Engineer: The site on this bacterial lysozyme inhibitor LprI-like N-terminal domain-containing protein mixes aromatic, polar and charged side chains across helices and a strand. How does a nanobody cover the greasy parts while leaving the polar groups satisfied?

The target sequence is: MKTCLSLILLALSTSALANSACDKPKNDFDGLYCLNKVYSQADKDLNESYGELAKMLDANGRKQLKSSQLEWIRQRNADCSYSDSRGFFVNLDCATRTTIDRLQFINDRKRECKSAGCMNSKLQ

The starting nanobody is: QLQLVESGGGLVQAGGSLRLSCTASGSYDMMGWFRQGPGKEREFVAVIVLPFFSKYYVDSVKGRFTISRDNAKNTLYLQMNSLKSEDTAVYYCAARVVEEEETVYWGKGTRVTVSS

A model of the two together, with the target as the first chain:
């Protein structure tokens, strides 16, 4: 958790309202809200970027992308889930990290489509 | 305007159990419980975080309290077992919506008294 502070040096945010609850969370409930906000944004960004990439691909590429995405979802849920005597749980930090990594993968494929051309073999 | 309605508080002997309920009038991204004991500040107790239903507890209640949700009734539960005098408090339901960073929705509270 503490190792994420290095990203704060972006110095891009000037909105005081966007950062008040998440700069210094007052309790664990607010801290979890801030983690969930990061996850929600990453998930939204992933869904948008996936849709954009799909529009760049031919029919075979879209089929391969869908298959790869479904497998990635299965792997994320398997990697980030655990069970104990209280029930079944998903680790929010794990889910967020893996979603951000997948977003980067999709963005890389989009970047290639815009430059050298889409390579269906890289959609896995 | 998300509304939260708690119920289930009462008087119980130490070692006993109670089940609190909180019904939400609409959608939320996380919903949980705080409590405020006599002369103390309100403290976090437990929460469920959507969409994965991830559950988190303050250390002092782990193993004794269980948070759960009835999806059909949009109702959150707190099963409180092995109650101690230290658990005496007004228990508040709380919720957040990701898009509403400045807002925490609160219920009116339900009193739990644990007698020795």

Analyst: Each candidate mutates the nanobody and is compared with the parent sequence, the best design so far. All structures and changes in binding are computed predictions, unconfirmed by experiment. Numbering runs sequentially along each chain, without an antibody scheme.

Engineer: What happens with D29N and R96W?

Analyst: The candidate ranks far worse. Binder D29 only grazes target N36, but R96 lies against target F29 and Y33 and forms a salt bridge with target D30. Tryptophan adds bulk and removes that charge, which may matter, though no reliable pose emerges to show it.

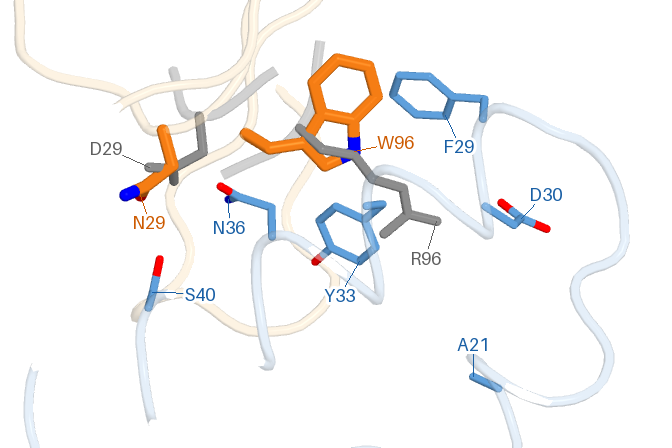
R96W and D29N near target F29, D30, Y33 and N36, with old side chains gray, new ones orange and target residues blue. These views use one predicted model apiece and draw its polar contacts as dashes; the text follows the consensus of the predictions, so the two can differ.

Engineer: And V49L with P51V?

Analyst: This pair ranks better and is carried forward. Position 49 still meets target N36, and 51 still meets target Y39. Binder F52 gains contact with target R76 and binder Y56 hydrogen-bonds to the target V90 backbone, while binder L50 loses its backbone hydrogen bond to target N36. The loop may settle more favorably, but neither mutation can be credited alone.

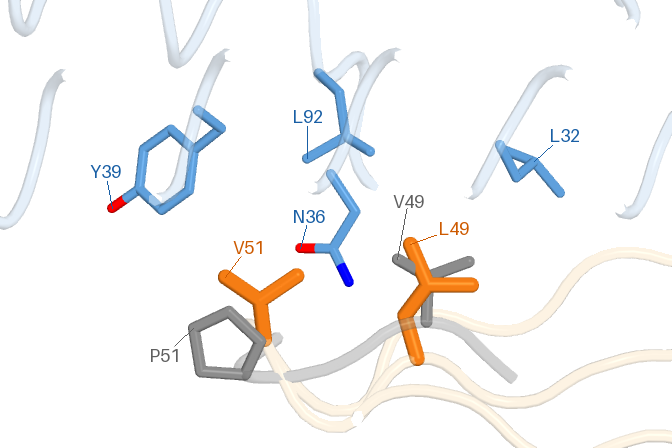
V49L and P51V beside target L32, N36, Y39 and L92.

Engineer: What about K55V?

Analyst: It ranks better and joins the parent sequence. Valine keeps the backbone-to-backbone hydrogen bond with target F88 and adds packing against target G87 and F89. Its branched side chain favors extended backbones, which plausibly suits pairing with this strand.

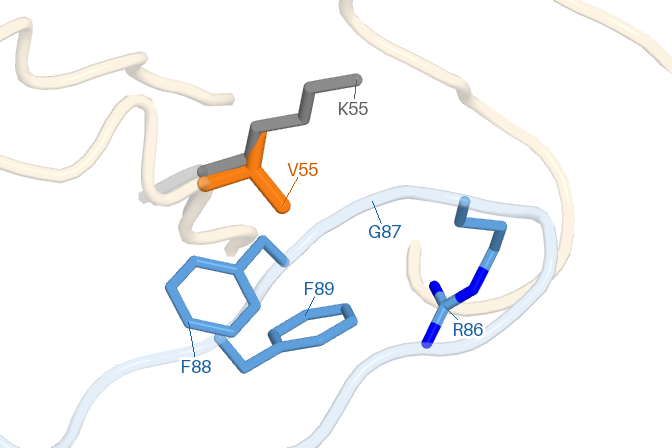
K55V alongside target R86, G87, F88 and F89.

Engineer: How do S54F and A95I fare?

Analyst: They rank far worse. Binder 95 remains marginal to the interface, while 54 trades target V90 for L32. Binder V55 loses its hydrogen bond to target F88, suggesting that added bulk disturbs the strand pairing.

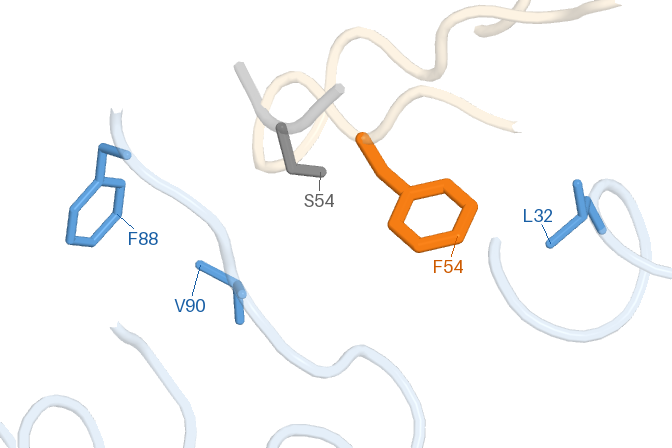
S54F with target L32, F88 and V90.

Engineer: And L49T with F52I?

Analyst: That candidate ranks far worse and has no dependable pose. In the parent sequence, L49 touches target N36, and F52 nestles among target Y39, R76, F88, V90, L92 and A95. Isoleucine may fill that pocket poorly, although L49T could also contribute.

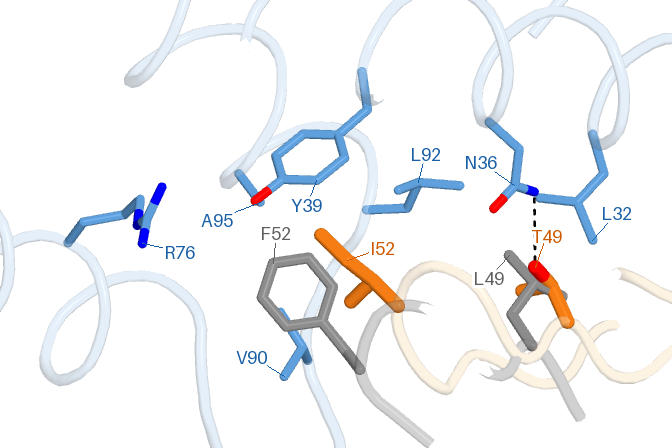
F52I and L49T among target N36, Y39, R76, V90 and L92.

Engineer: What do V51N and Y56F do?

Analyst: Together they rank far worse. Binder N51 exchanges packing on target Y39 for hydrogen bonds to target N36 and S40. Binder F56 still touches target L32 but lacks the hydroxyl that bonded to the target V90 backbone. The new bonds apparently fail to offset the losses.

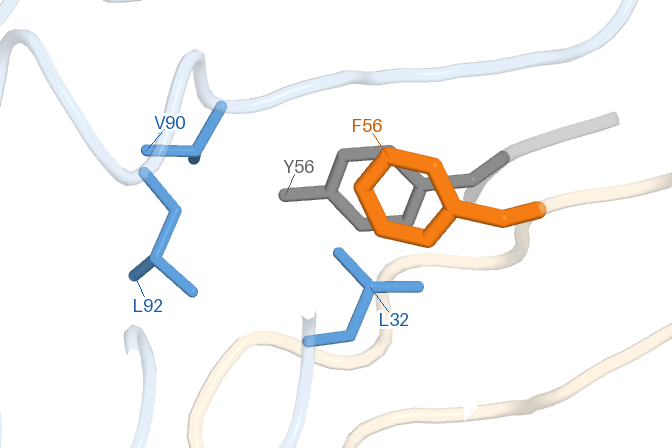
Y56F near target L32, V90 and L92.

Engineer: How about G32R with F52M?

Analyst: It ranks far worse, and its placement is uncertain. Binder G32 only brushes target F29, yet arginine needs much more room. Methionine also removes the ring from the pocket by target Y39. Either could be responsible.

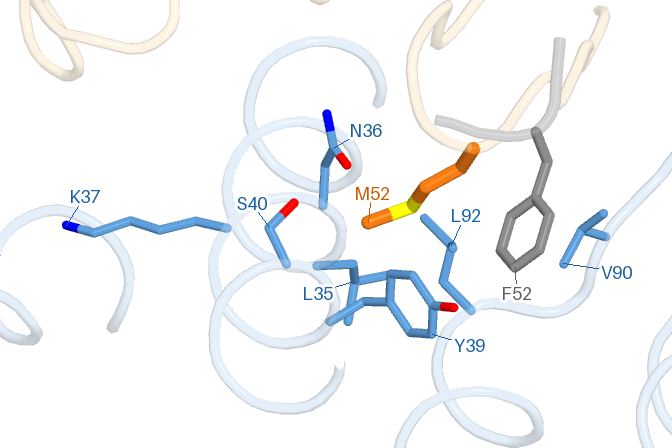
F52M laid onto the parent sequence's pose, near target Y39, V90 and L92.

Engineer: And Y56R alone?

Analyst: Arginine ranks far worse. It touches target D28, giving up tyrosine's packing on target L32 and hydrogen bond to the target V90 backbone. Binder V51, F52 and S54 lose contacts too, so tyrosine may help seat this whole stretch.

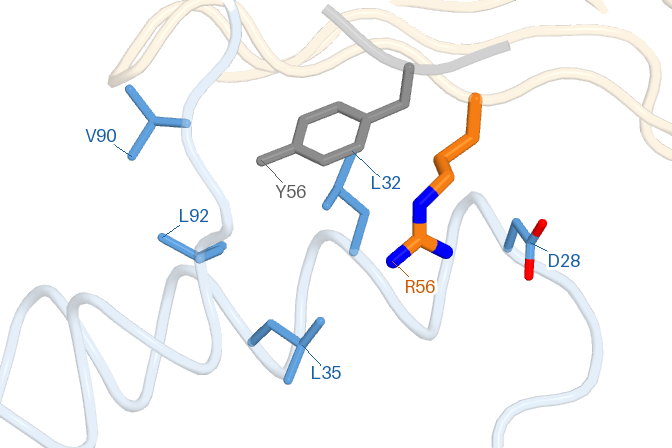
Y56R with target D28, L32 and V90.

Engineer: What comes of F53M and V98L?

Analyst: They rank better, and both are kept. Binder 53 only skims target F88 either way. L98 retains the backbone hydrogen bond to target Y33 and contact with target K37, and adds packing on target Y33 and N36. Fuller coverage of the helix is a plausible reason, though the mutations are not separated.

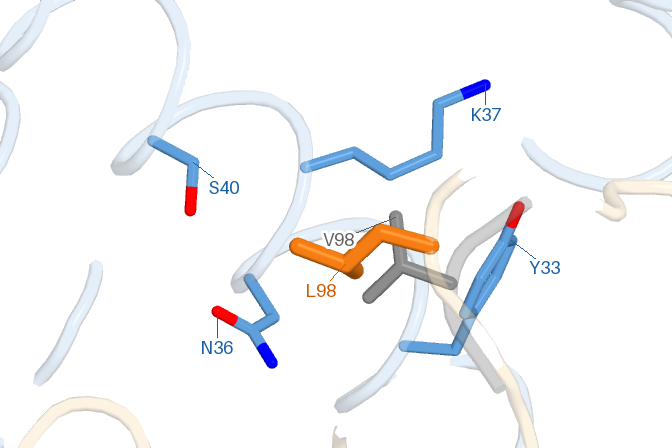
V98L beside target Y33, N36, K37 and S40.

Engineer: And M31W with Y56M?

Analyst: This pair ranks far worse, with no trustworthy pose. Binder M31 hardly reaches target F29, and tryptophan might crowd the nanobody itself. Methionine at 56 cannot reproduce the hydroxyl's bond to the target V90 backbone.

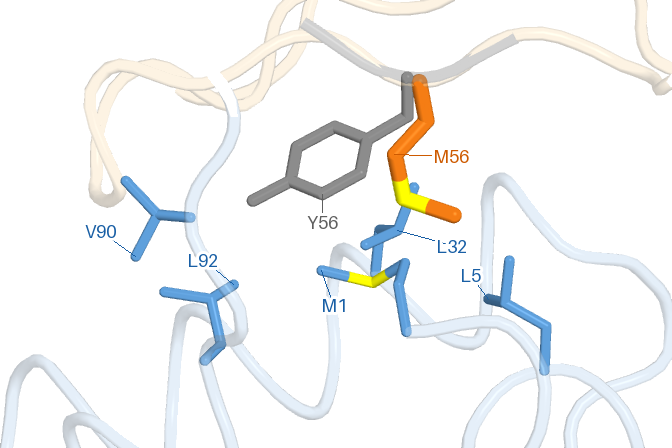
Y56M laid onto the parent sequence's pose, near target L32, V90 and L92.

Engineer: What does E102L change?

Analyst: It ranks about the same, so the parent sequence stays. Neither side chain holds a steady target contact, and a new touch between binder E101 and target A21 brings no evident benefit.

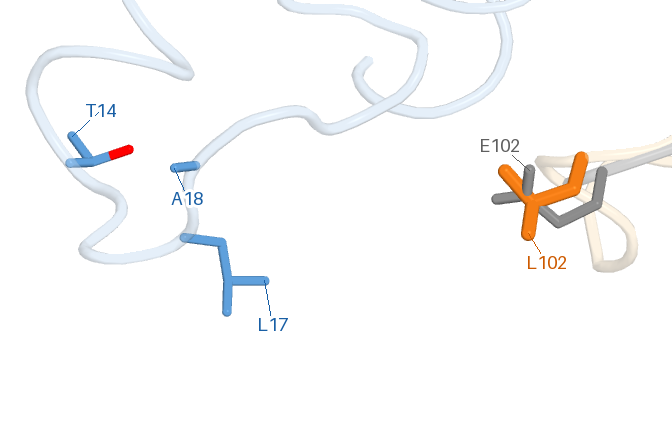
E102L with target T14, L17 and A18.

Engineer: How about R96A and E102G?

Analyst: The ranking is essentially unchanged, and neither is kept. Binder A96 still meets target F29 and Y33 without the salt bridge to target D30, while 102 stays uninvolved. The bridge seems dispensable here, perhaps because binder V97 gains a backbone hydrogen bond to target Y33 and binder V104 reaches target F29.

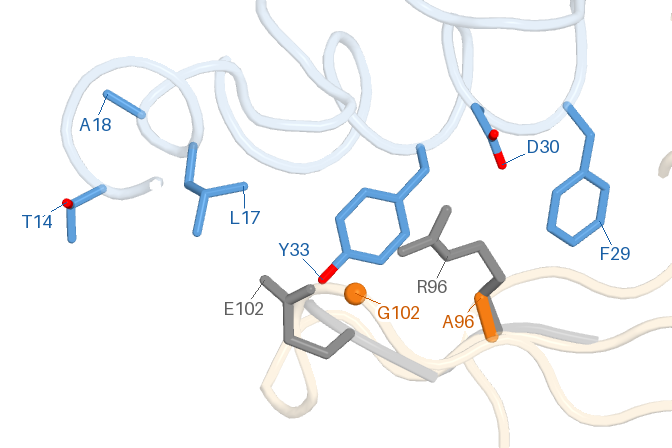
R96A and E102G with target L17, F29, D30 and Y33.

Engineer: And E100D with V104T?

Analyst: They rank about level with the parent sequence, which stands. Before and after, binder 100 barely reaches target Y33, and 104 skirts target F29 and D30. Binder E101 loses its backbone hydrogen bond to target Y33 at no apparent cost.

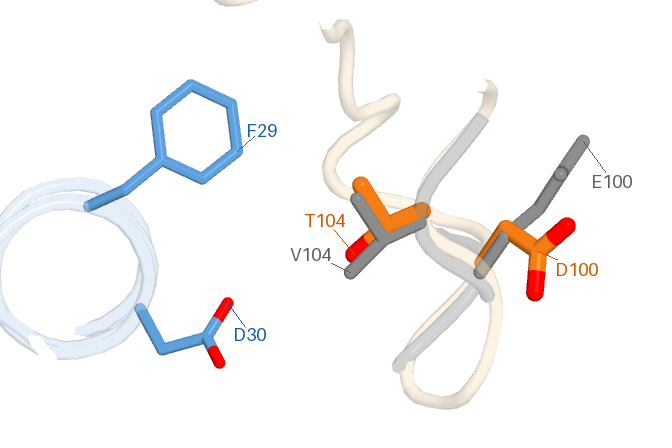
V104T and E100D near target F29 and D30.

Engineer: What about F52Y and E100R?

Analyst: The candidate ranks worse. Binder Y52 adds a hydrogen bond to target Y39 but loses contact with target R76, so the hydroxyl may shift the ring. R100 remains peripheral, though its reversed charge could also matter.

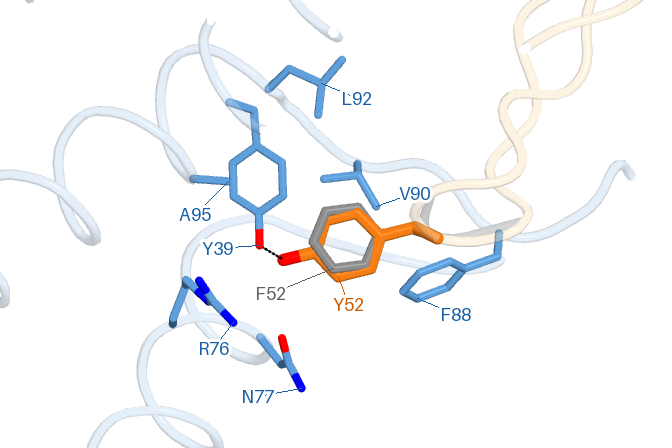
F52Y among target Y39, R76, F88, V90 and L92.

Engineer: How does S54D do?

Analyst: It ranks far worse. Aspartate keeps contact with target V90 and hydrogen-bonds to its backbone, but binder F52 loses target R76 and F88, and binder V55 loses target G87. As with phenylalanine, a side chain larger than serine may displace its neighbors.

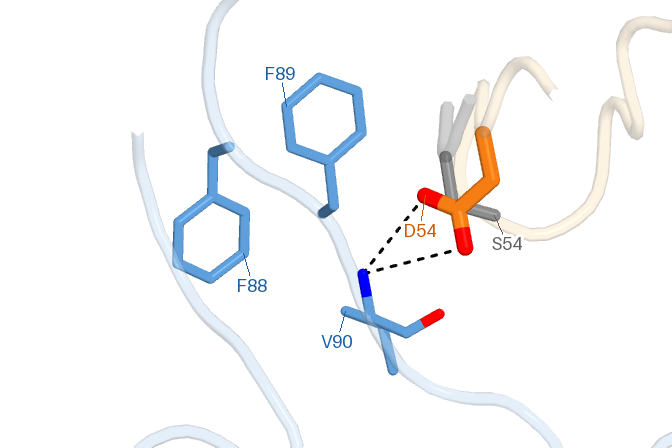
S54D beside target F88, F89 and V90.

Engineer: And L98F?

Analyst: Phenylalanine ranks worse. It preserves leucine's contacts with target Y33, N36 and K37 and adds target S40, so the contacts do not explain the decline.

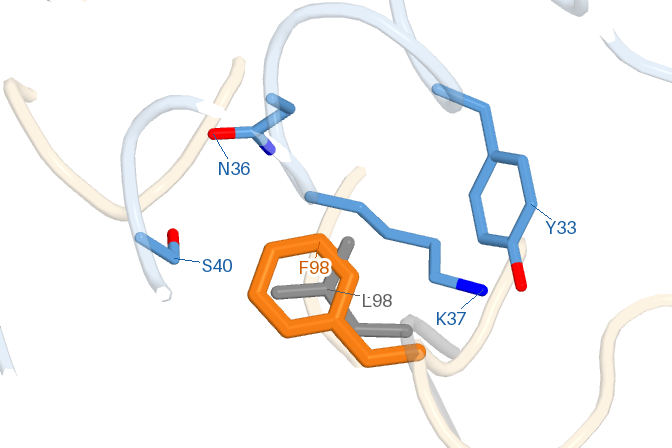
L98F beside target Y33, N36, K37 and S40.

Engineer: What happens with M53L and R96V?

Analyst: These rank worse. Binder 53 still only skims target F88. V96 keeps target F29 and Y33 but loses the salt bridge, a loss the alanine candidate tolerates. The cause may lie nearby, where binder L98 loses its backbone hydrogen bond to target Y33 and binder A94 leaves target F29.

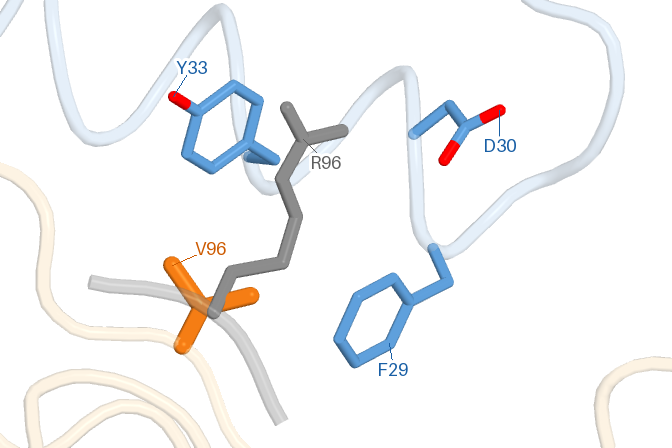
R96V near target F29, D30 and Y33.

Engineer: Which design comes out best overall?

Analyst: The one carrying V49L, P51V, F53M, K55V and V98L. It ranks far better than the start, with a confidently predicted interface.

Its sequence is: QLQLVESGGGLVQAGGSLRLSCTASGSYDMMGWFRQGPGKEREFVAVILLVFMSVYYVDSVKGRFTISRDNAKNTLYLQMNSLKSEDTAVYYCAARVLEEEETVYWGKGTRVTVSS

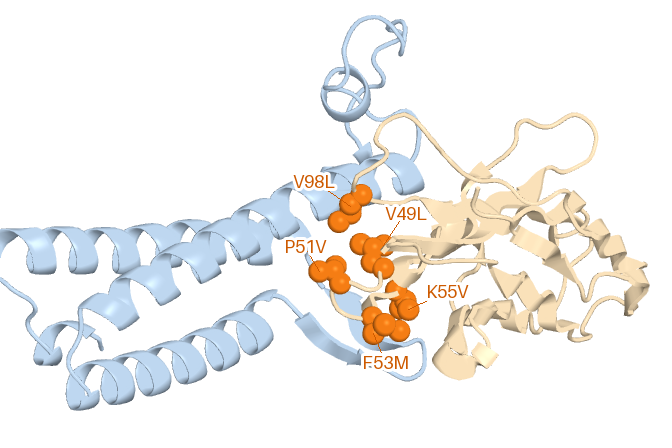
The final complex, with the target pale blue, the binder pale orange and side chains that differ from the start as orange spheres.

Engineer: So what does this target want from a binder?

Analyst: The predictions favor phenylalanine at binder 52, in the pocket lined by target Y39, R76, F88, V90 and L92. Along the target strand, they favor a small serine at 54, valine at 55 and tyrosine at 56, whose ring and hydroxyl both make contacts. Against the helical face, they favor moderately sized aliphatic residues, binder L49, V51 and L98. Binder M30, F34, F44 and V47 cover target F29, though no candidate varies them.

Binder 100, 102 and 104 appear tolerant of some change, as does 96, where candidates with alanine and valine nevertheless fare differently. The predictions disfavor replacing F52 or Y56, putting bulk or negative charge at 54, and enlarging 98 to phenylalanine. They also give little reward for a new hydrogen bond that comes at the expense of surrounding packing.